Designing a minibinder against a Rap1a/Tai family immunity protein from Massilia

Target sequence: MNNLAALVALMLPLLSHAAPVPQLAGDELVLKYFGDPLTREGMPKGRAFVDRETARAYMDGIIDLTEGRSWCDPRNAPTHEIHTDVVHAIATLSAERRKSNAAVLVEQALVVRYPCKITKGNR

Starting binder, 93 residues: SRVFSEEEIEELIDKLEEIAAAKDDDDDDDIEEAVEFIIDVLEELEEIMDEIDNPEMMGNYPPVRKLASSDDPEREDVKMAAIMLISMLEFLL

Co-folded model of the target and the binder:
């Protein structure tokens, strides 16, 4: 009797998960940042600016959520330097890995490039 | 030291845009030619990198070389390298 209720309770969180297909892939984020030649042809002069601003805002949302939690910026690096480090890290992943969710890849890049120091409480 | 004219830079960008726009059904010969072209451009840029003193342009050089110099570059790696190399060259205009 209690085992059936436990199984139903465990299934409820699974039903709340929507399709986990990434809305933005890592390679699409990088292409927006640097400019995609396929989208430049015939486009208005301001499209490259809008795409770069979109990529920057996307990364800023992840940065705001995760700084001090999974990665640290003790040097207070300029924002454009952080963005560049992230897009370079993502761009040099394998083509298959670059197709993963951009938000996940942004945080992973931040964790690698900007590790939190372990010197707290050491004196 | 070598100097690129604006016309040379624009011609390099035009060719890199063709590489970045290449269809997925292009032959492997096109990939090998694109890699050779990208490496040639990188080698010419390397001759002047010390004089440029542009951190944003210089920051793109290692990732572009890594993408183009992999043992078995995929078409998507070559396209990404071309896109990033275009971004570098635009700093010279």
């Amino acid at each position: 009797m209690n085992n059936l209720a436990a199984l139903v309770a465990l299934m409820l969180p699974l039903l709340s998960h929507a399709a986990p297909v990434p809305q933005l892939a890592g390679d699409e984020l990088v292409l927006k940042y640097f400019g995609d030649p396929l989208t430049r042809e015939g486009m208005p002069k301001g499209r490259a600016f809008v795409d770069r601003e979109t990529a920057r805002a996307y990364m800023d949302g992840i940065i705001d959520l995760t700084e001090g939690r999974s990665w640290c910026d003790p040097r207070n690096a300029p924002t454009h330097e952080i963005h560049t480090d992230v897009v370079h890290a993502i761009a040099t992943l394998s083509a298959e890995r670059r197709k993963s969710n951009a938000a996940v890849l942004v945080e992973q890049a931040l964790v690698v490039r900007y590790p939190c120091k372990i010197t707290k409480g050491n004196r | 030291s070598r100097v690129f004219s604006e016309e040379e830079i624009e011609e390099l960008i035009d060719k890199l845009e063709e590489i970045a726009a290449a269809k997925d059904d292009d032959d492997d010969d096109d990939i090998e030619e694109a890699v050779e072209f990208i490496i040639d451009v990188l080698e010419e840029l390397e001759e002047i990198m010390d004089e440029i003193d542009n951190p944003e342009m210089m920051g793109n050089y290692p990732p572009v070389r890594k993408l183009a110099s992999s043992d078995d570059p995929e078409r998507e790696d070559v396209k990404m390298a071309a896109i990033m190399l275009i971004s570098m060259l635009e700093f010279l205009l």

The site combines target helices (D27, V30, L31, F34, H88, A91, T92, R98) with a loop running from G35 to E41. Binder helix 4 lies across both, while helix 1 meets the loop and helix 3 meets H88 and T92.

Nothing here is measured in a lab: every structure and outcome is a computed prediction. Each round makes substitutions in the parent sequence, the best binder so far, and they carry forward only where stated.

1. Binder E6 has no steady target contact, and S87 grazes target F34. Are E6R and S87Q harmful or helpful to the complex? Result: Very harmful, by prediction. The binder can no longer be placed reliably. Glutamine may crowd F34, though neither substitution is tested alone.

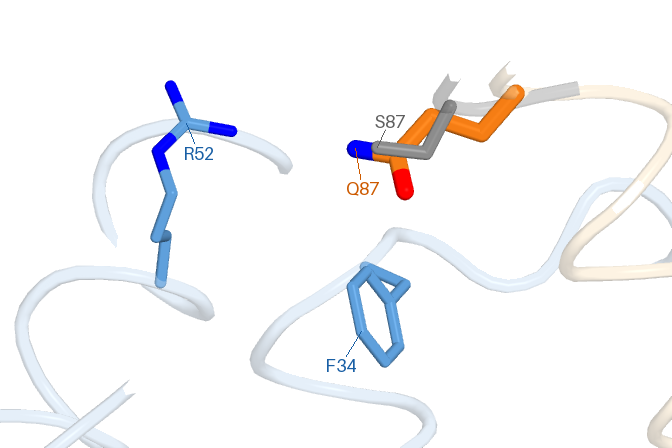
S87Q beside target F34 and R52, with the old side chain gray, the new one orange and target residues blue. Here and below, any dashes link polar atoms that lie close in one sampled model; the discussion ignores those that don't recur across predictions.

2. Binder E11 makes no lasting contact, while I83 rests against target L31 and P37. What do E11Q and I83A do to affinity? Result: They raise predicted affinity greatly, and both enter the parent sequence. A83 keeps only P37, but binder N60 gains target F34 and binder K79 gains target L38. Since Q11 still makes no contact, the likelier cause is alanine letting helix 4 settle closer.

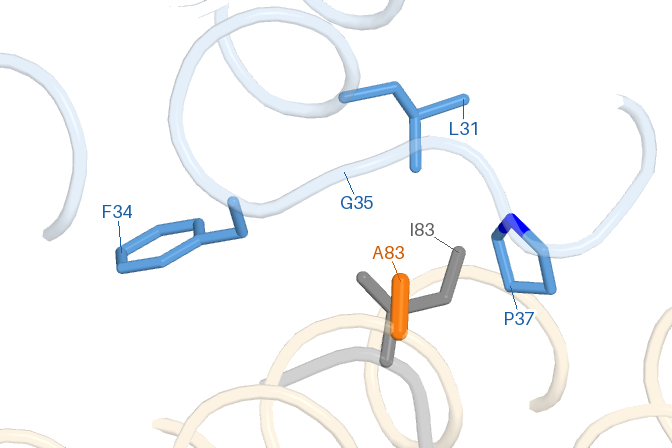
I83A among target L31, F34, G35 and P37.

3. Binder N60 touches target F34 and hydrogen-bonds to H88. Binder K79 meets target D36 and L38, and binder M80 nestles among target D27, V30, L31, A91 and R98. Is binding impaired by N60I, K79M and M80N? Result: Yes, severely in the prediction, with no dependable pose. Losing a hydrogen bond, a salt bridge and a nonpolar anchor together is probably too much.

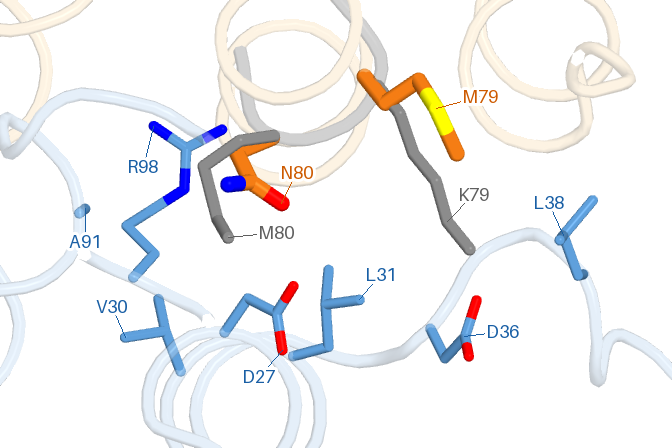
M80N and K79M overlaid on the parent pose, near target L31, D36, L38 and R98.

4. Binder K79 forms a salt bridge with target D36 and leans on L38; binder M84 touches target F34 and A91. Is binding preserved, improved or reduced following K79R and M84I? Result: Predicted binding improves, and both carry forward. R79 keeps the same partners, while I84 keeps only F34. Arginine may pair better with aspartate, but the contacts do not clearly explain the gain.

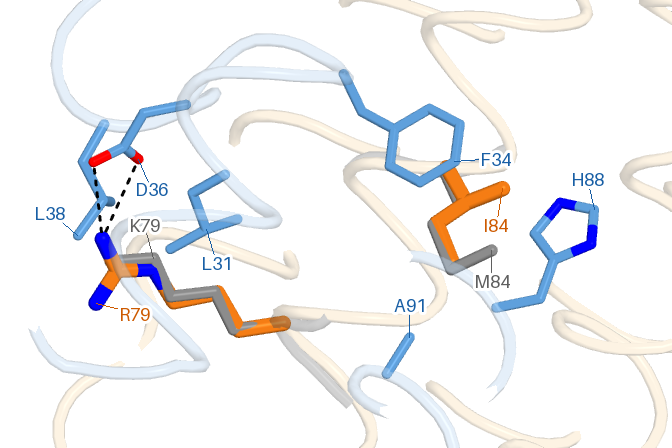
K79R and M84I with target F34, D36, L38 and A91.

5. Binder A21 brushes target L38, and binder L67 rests on target T92. How does binding fare with A21L and L67Y? Result: Modelled binding is greatly impaired. L21 reaches target L38 and E41, and Y67 hydrogen-bonds to target R98 and the A91 backbone, yet binder M80 loses A91. Despite the added contacts, tyrosine may intrude on the methionine's pocket.

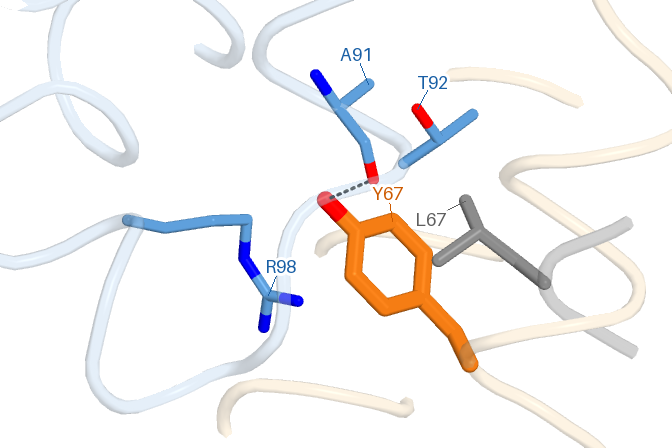
L67Y beside target A91, T92 and R98.

6. Binder E56 pairs with target R52 and touches H80; binder N60 meets target F34 and H88. Do E56Y and N60Y harm or help the complex? Result: They are predicted to harm it badly, leaving no trustworthy placement. The salt bridge cannot form, and two large rings may not fit here.

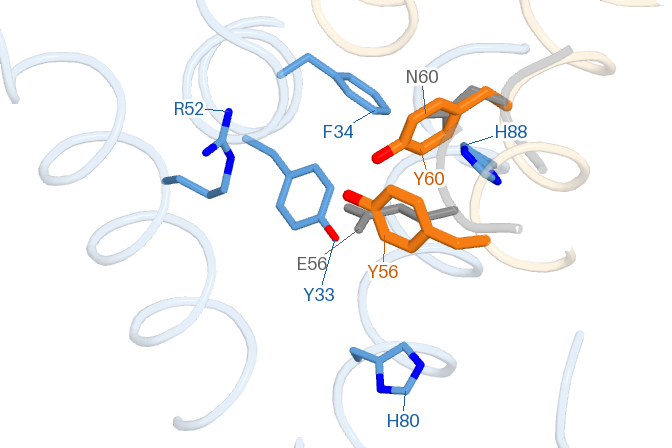
N60Y and E56Y near target F34, R52, H80 and H88.

7. Binder R79 engages target D36 and L38, binder M80 fills the pocket between target L31 and A91, and binder I86 touches target R40. What do R79M, M80Q and I86R do to affinity? Result: They sharply lower expected affinity, and the pose becomes uncertain. Plausible causes are the missing salt bridge, a polar amide in the pocket and repulsion from R40.

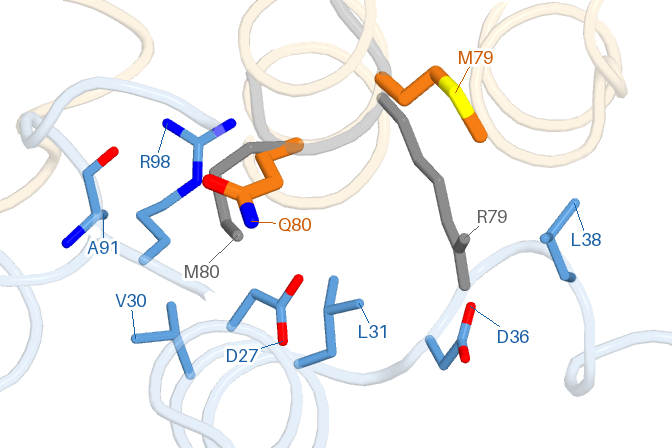
M80Q and R79M overlaid on the parent pose, near target V30, L31, D36 and A91.

8. Binder L67 lies against target T92, and binder I86 against target R40. Is binding impaired by L67K and I86M? Result: Yes, predicted binding falls steeply, and no reliable complex emerges. Lysine may be unwelcome in a packed spot near target R98, though I86M could contribute.

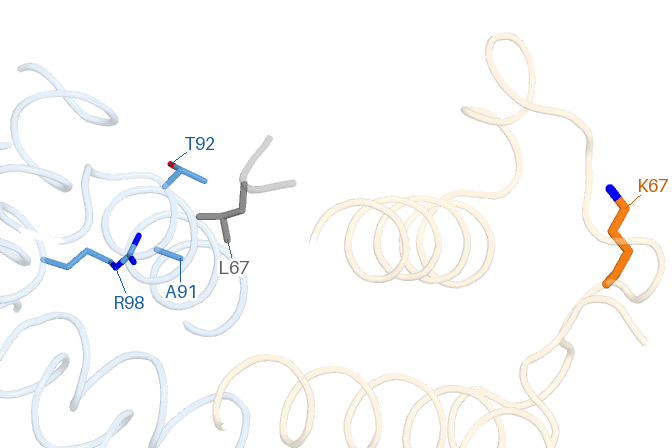
L67K overlaid on the parent pose, beside target A91, T92 and R98.

9. Binder R79 contacts target D36 and L38, while binder A83 sits on target P37. Is binding preserved, improved or reduced following R79K and A83P? Result: Greatly reduced in the prediction, with no settled pose. Earlier parents accommodate lysine at 79, so suspicion falls on proline disrupting helix 4.

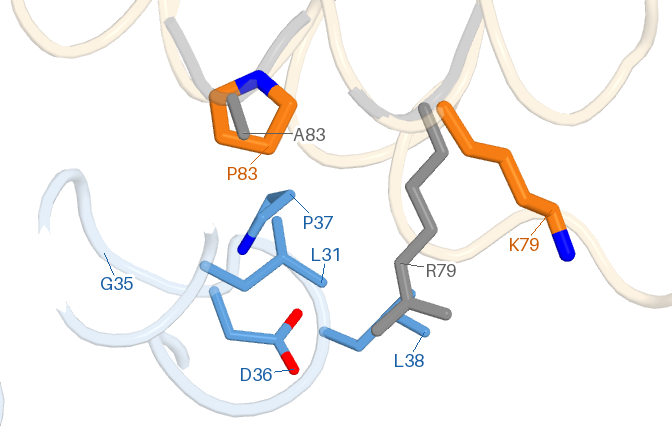
A83P and R79K overlaid on the parent pose, near target D36, P37 and L38.

10. Binder E17 pairs with target R40, and binder A21 skims target L38. Binder E76 touches target A95, pairs with K99 and hydrogen-bonds through its backbone to R98. What is the binding outcome of E17Q, A21F and E76Q? Result: Weaker predicted binding. Q17 hardly reaches R40, F21 meets target L38 and E41, and Q76 bonds to target D27 instead. Binder N60 also loses target F34. The lost salt bridges and backbone bond may outweigh the gains.

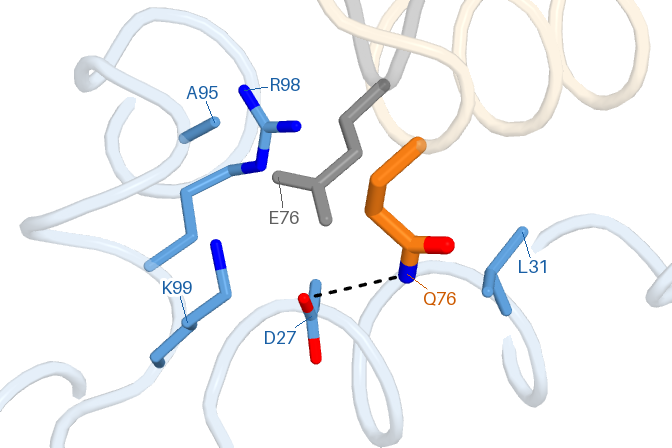
E76Q with target D27, A95, R98 and K99.

11. Binder E17 has its salt bridge to target R40, while binder P63 and L67 touch target H88 and T92, respectively. Are E17Y, P63V and L67I harmful or helpful? Result: Helpful, as computed, and all three join the parent sequence. Y17 lies across target P37, R40 and E41, V63 spans H88 and T92, and I67 moves to target A91. Binder R79 adds target L31 and P37, although some contacts with target F34 and A95 lapse. Broader packing on the loop may repay the lost salt bridge, but no single substitution can be credited.

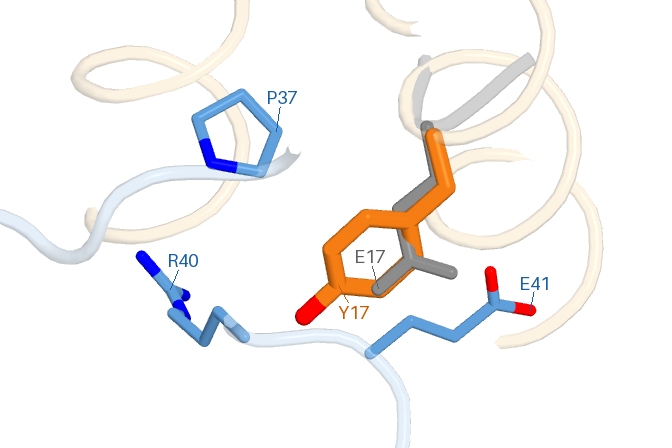
E17Y beside target P37, R40 and E41.

12. Binder N60 hydrogen-bonds to target H88, binder P62 has no steady partner, and the backbone of binder E76 bonds to target R98. What do N60H, P62E and E76S do to affinity? Result: Nothing meaningful; predicted affinity holds steady, and the parent sequence stays. H60 keeps the hydrogen bond and packs against target F34 and H88, E62 remains free, and S76 keeps the backbone bond while adding another to R98. Preserving those bonds probably explains the tolerance.

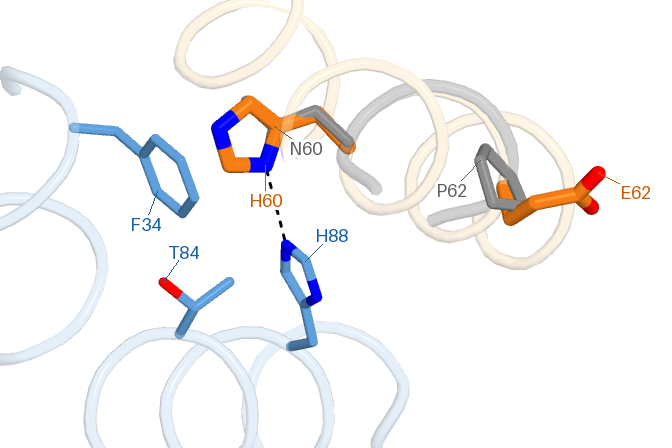
N60H and P62E near target F34, T84 and H88.

13. Binder V63 touches target H88 and T92, binder K66 also touches T92, and binder R79 pairs with target D36 amid L31, P37 and L38. Is binding impaired by V63Y, K66N and R79E? Result: Yes, heavily, by prediction. Y63 keeps its partners, but N66 lets go, E79 puts negative charge beside D36, and binder Y17 loses target E41. Replacing attraction with repulsion is a likely cause.

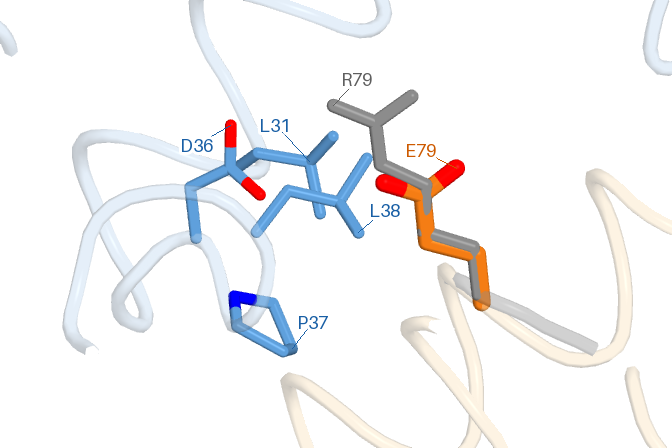
R79E among target L31, D36, P37 and L38.

14. Binder A20 and A83 both touch target P37, and binder E90 pairs with target R40. Is binding preserved, improved or reduced following A20V, A83L and E90N? Result: Expected binding is much reduced, with no credible pose. Larger side chains probably crowd P37, consistent with round 2, and asparagine cannot supply the salt bridge.

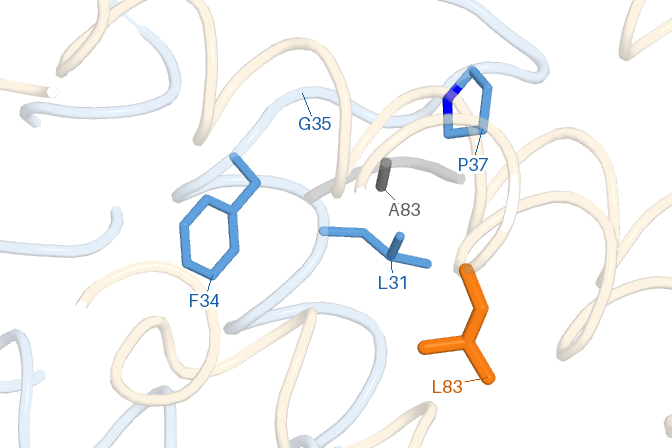
A83L overlaid on the parent pose, among target L31, F34, G35 and P37.

15. Binder V63 rests on target H88 and T92, the backbone of binder E76 bonds to target R98, and binder R79 contacts target L31, D36, P37 and L38. How does binding fare with V63I, E76I and R79K? Result: It is predicted to be far weaker. I63 keeps its partners, I76 loses the backbone bond, K79 retains only L31 and D36, and binder M80 loses L31. Helix 4 seems to sit less snugly.

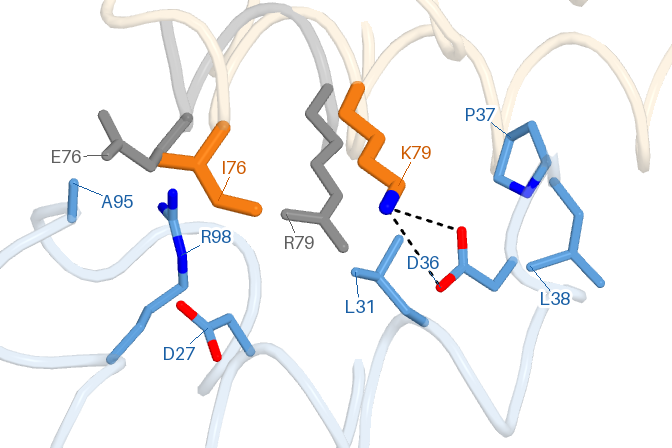
R79K and E76I with target L31, D36, A95 and R98.

16. Binder N60 hydrogen-bonds to target H88, and binder K66 leans on target T92. Do N60T and K66N harm or help the complex? Result: They harm it in the model. T60 keeps the bond, but N66 only grazes T92. Binder R79 loses target L31 and P37, and binder M80 loses target A91, suggesting that changes on helix 3 can loosen helix 4.

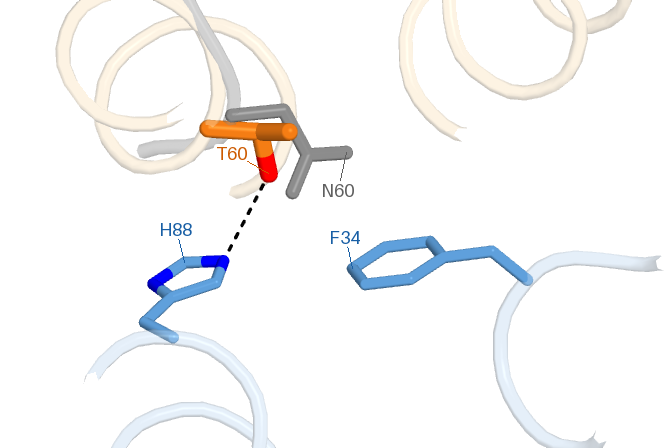
N60T beside target F34 and H88.

The best design comes from round 11 and is predicted to bind far better than the start. It carries E11Q, E17Y, P63V, L67I, K79R, I83A and M84I.

Final sequence: SRVFSEEEIEQLIDKLYEIAAAKDDDDDDDIEEAVEFIIDVLEELEEIMDEIDNPEMMGNYPVVRKIASSDDPEREDVRMAAAILISMLEFLL

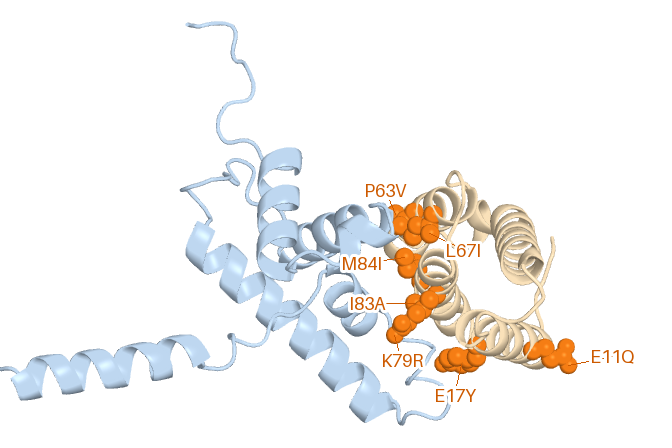
The whole final complex, with the target pale blue, the binder pale orange and side chains that differ from the start as orange spheres.

What does this target want from a binder? Because substitutions always come in groups, preferences at single positions are inferences. On binder helix 4, the predictions favor methionine at 80 in the pocket around target V30, L31 and A91, arginine at 79 against target D36, a small alanine at 83 against target P37, and a nonpolar residue at 84 on target F34. Acidic binder residues 56, 77 and 90 pair with target R52, R98 and R40, respectively.

On helix 1, they favor tyrosine at 17 across the target loop and alanine at 20. On helix 3, they favor asparagine or histidine at 60 to bond with target H88, valine at 63, lysine at 66 and an aliphatic side chain such as isoleucine at 67. They disfavor variants with polar residues at binder position 80, no positive charge at 79, bulk or proline at 83, tyrosine or lysine at 67, or a lost backbone bond between position 76 and target R98.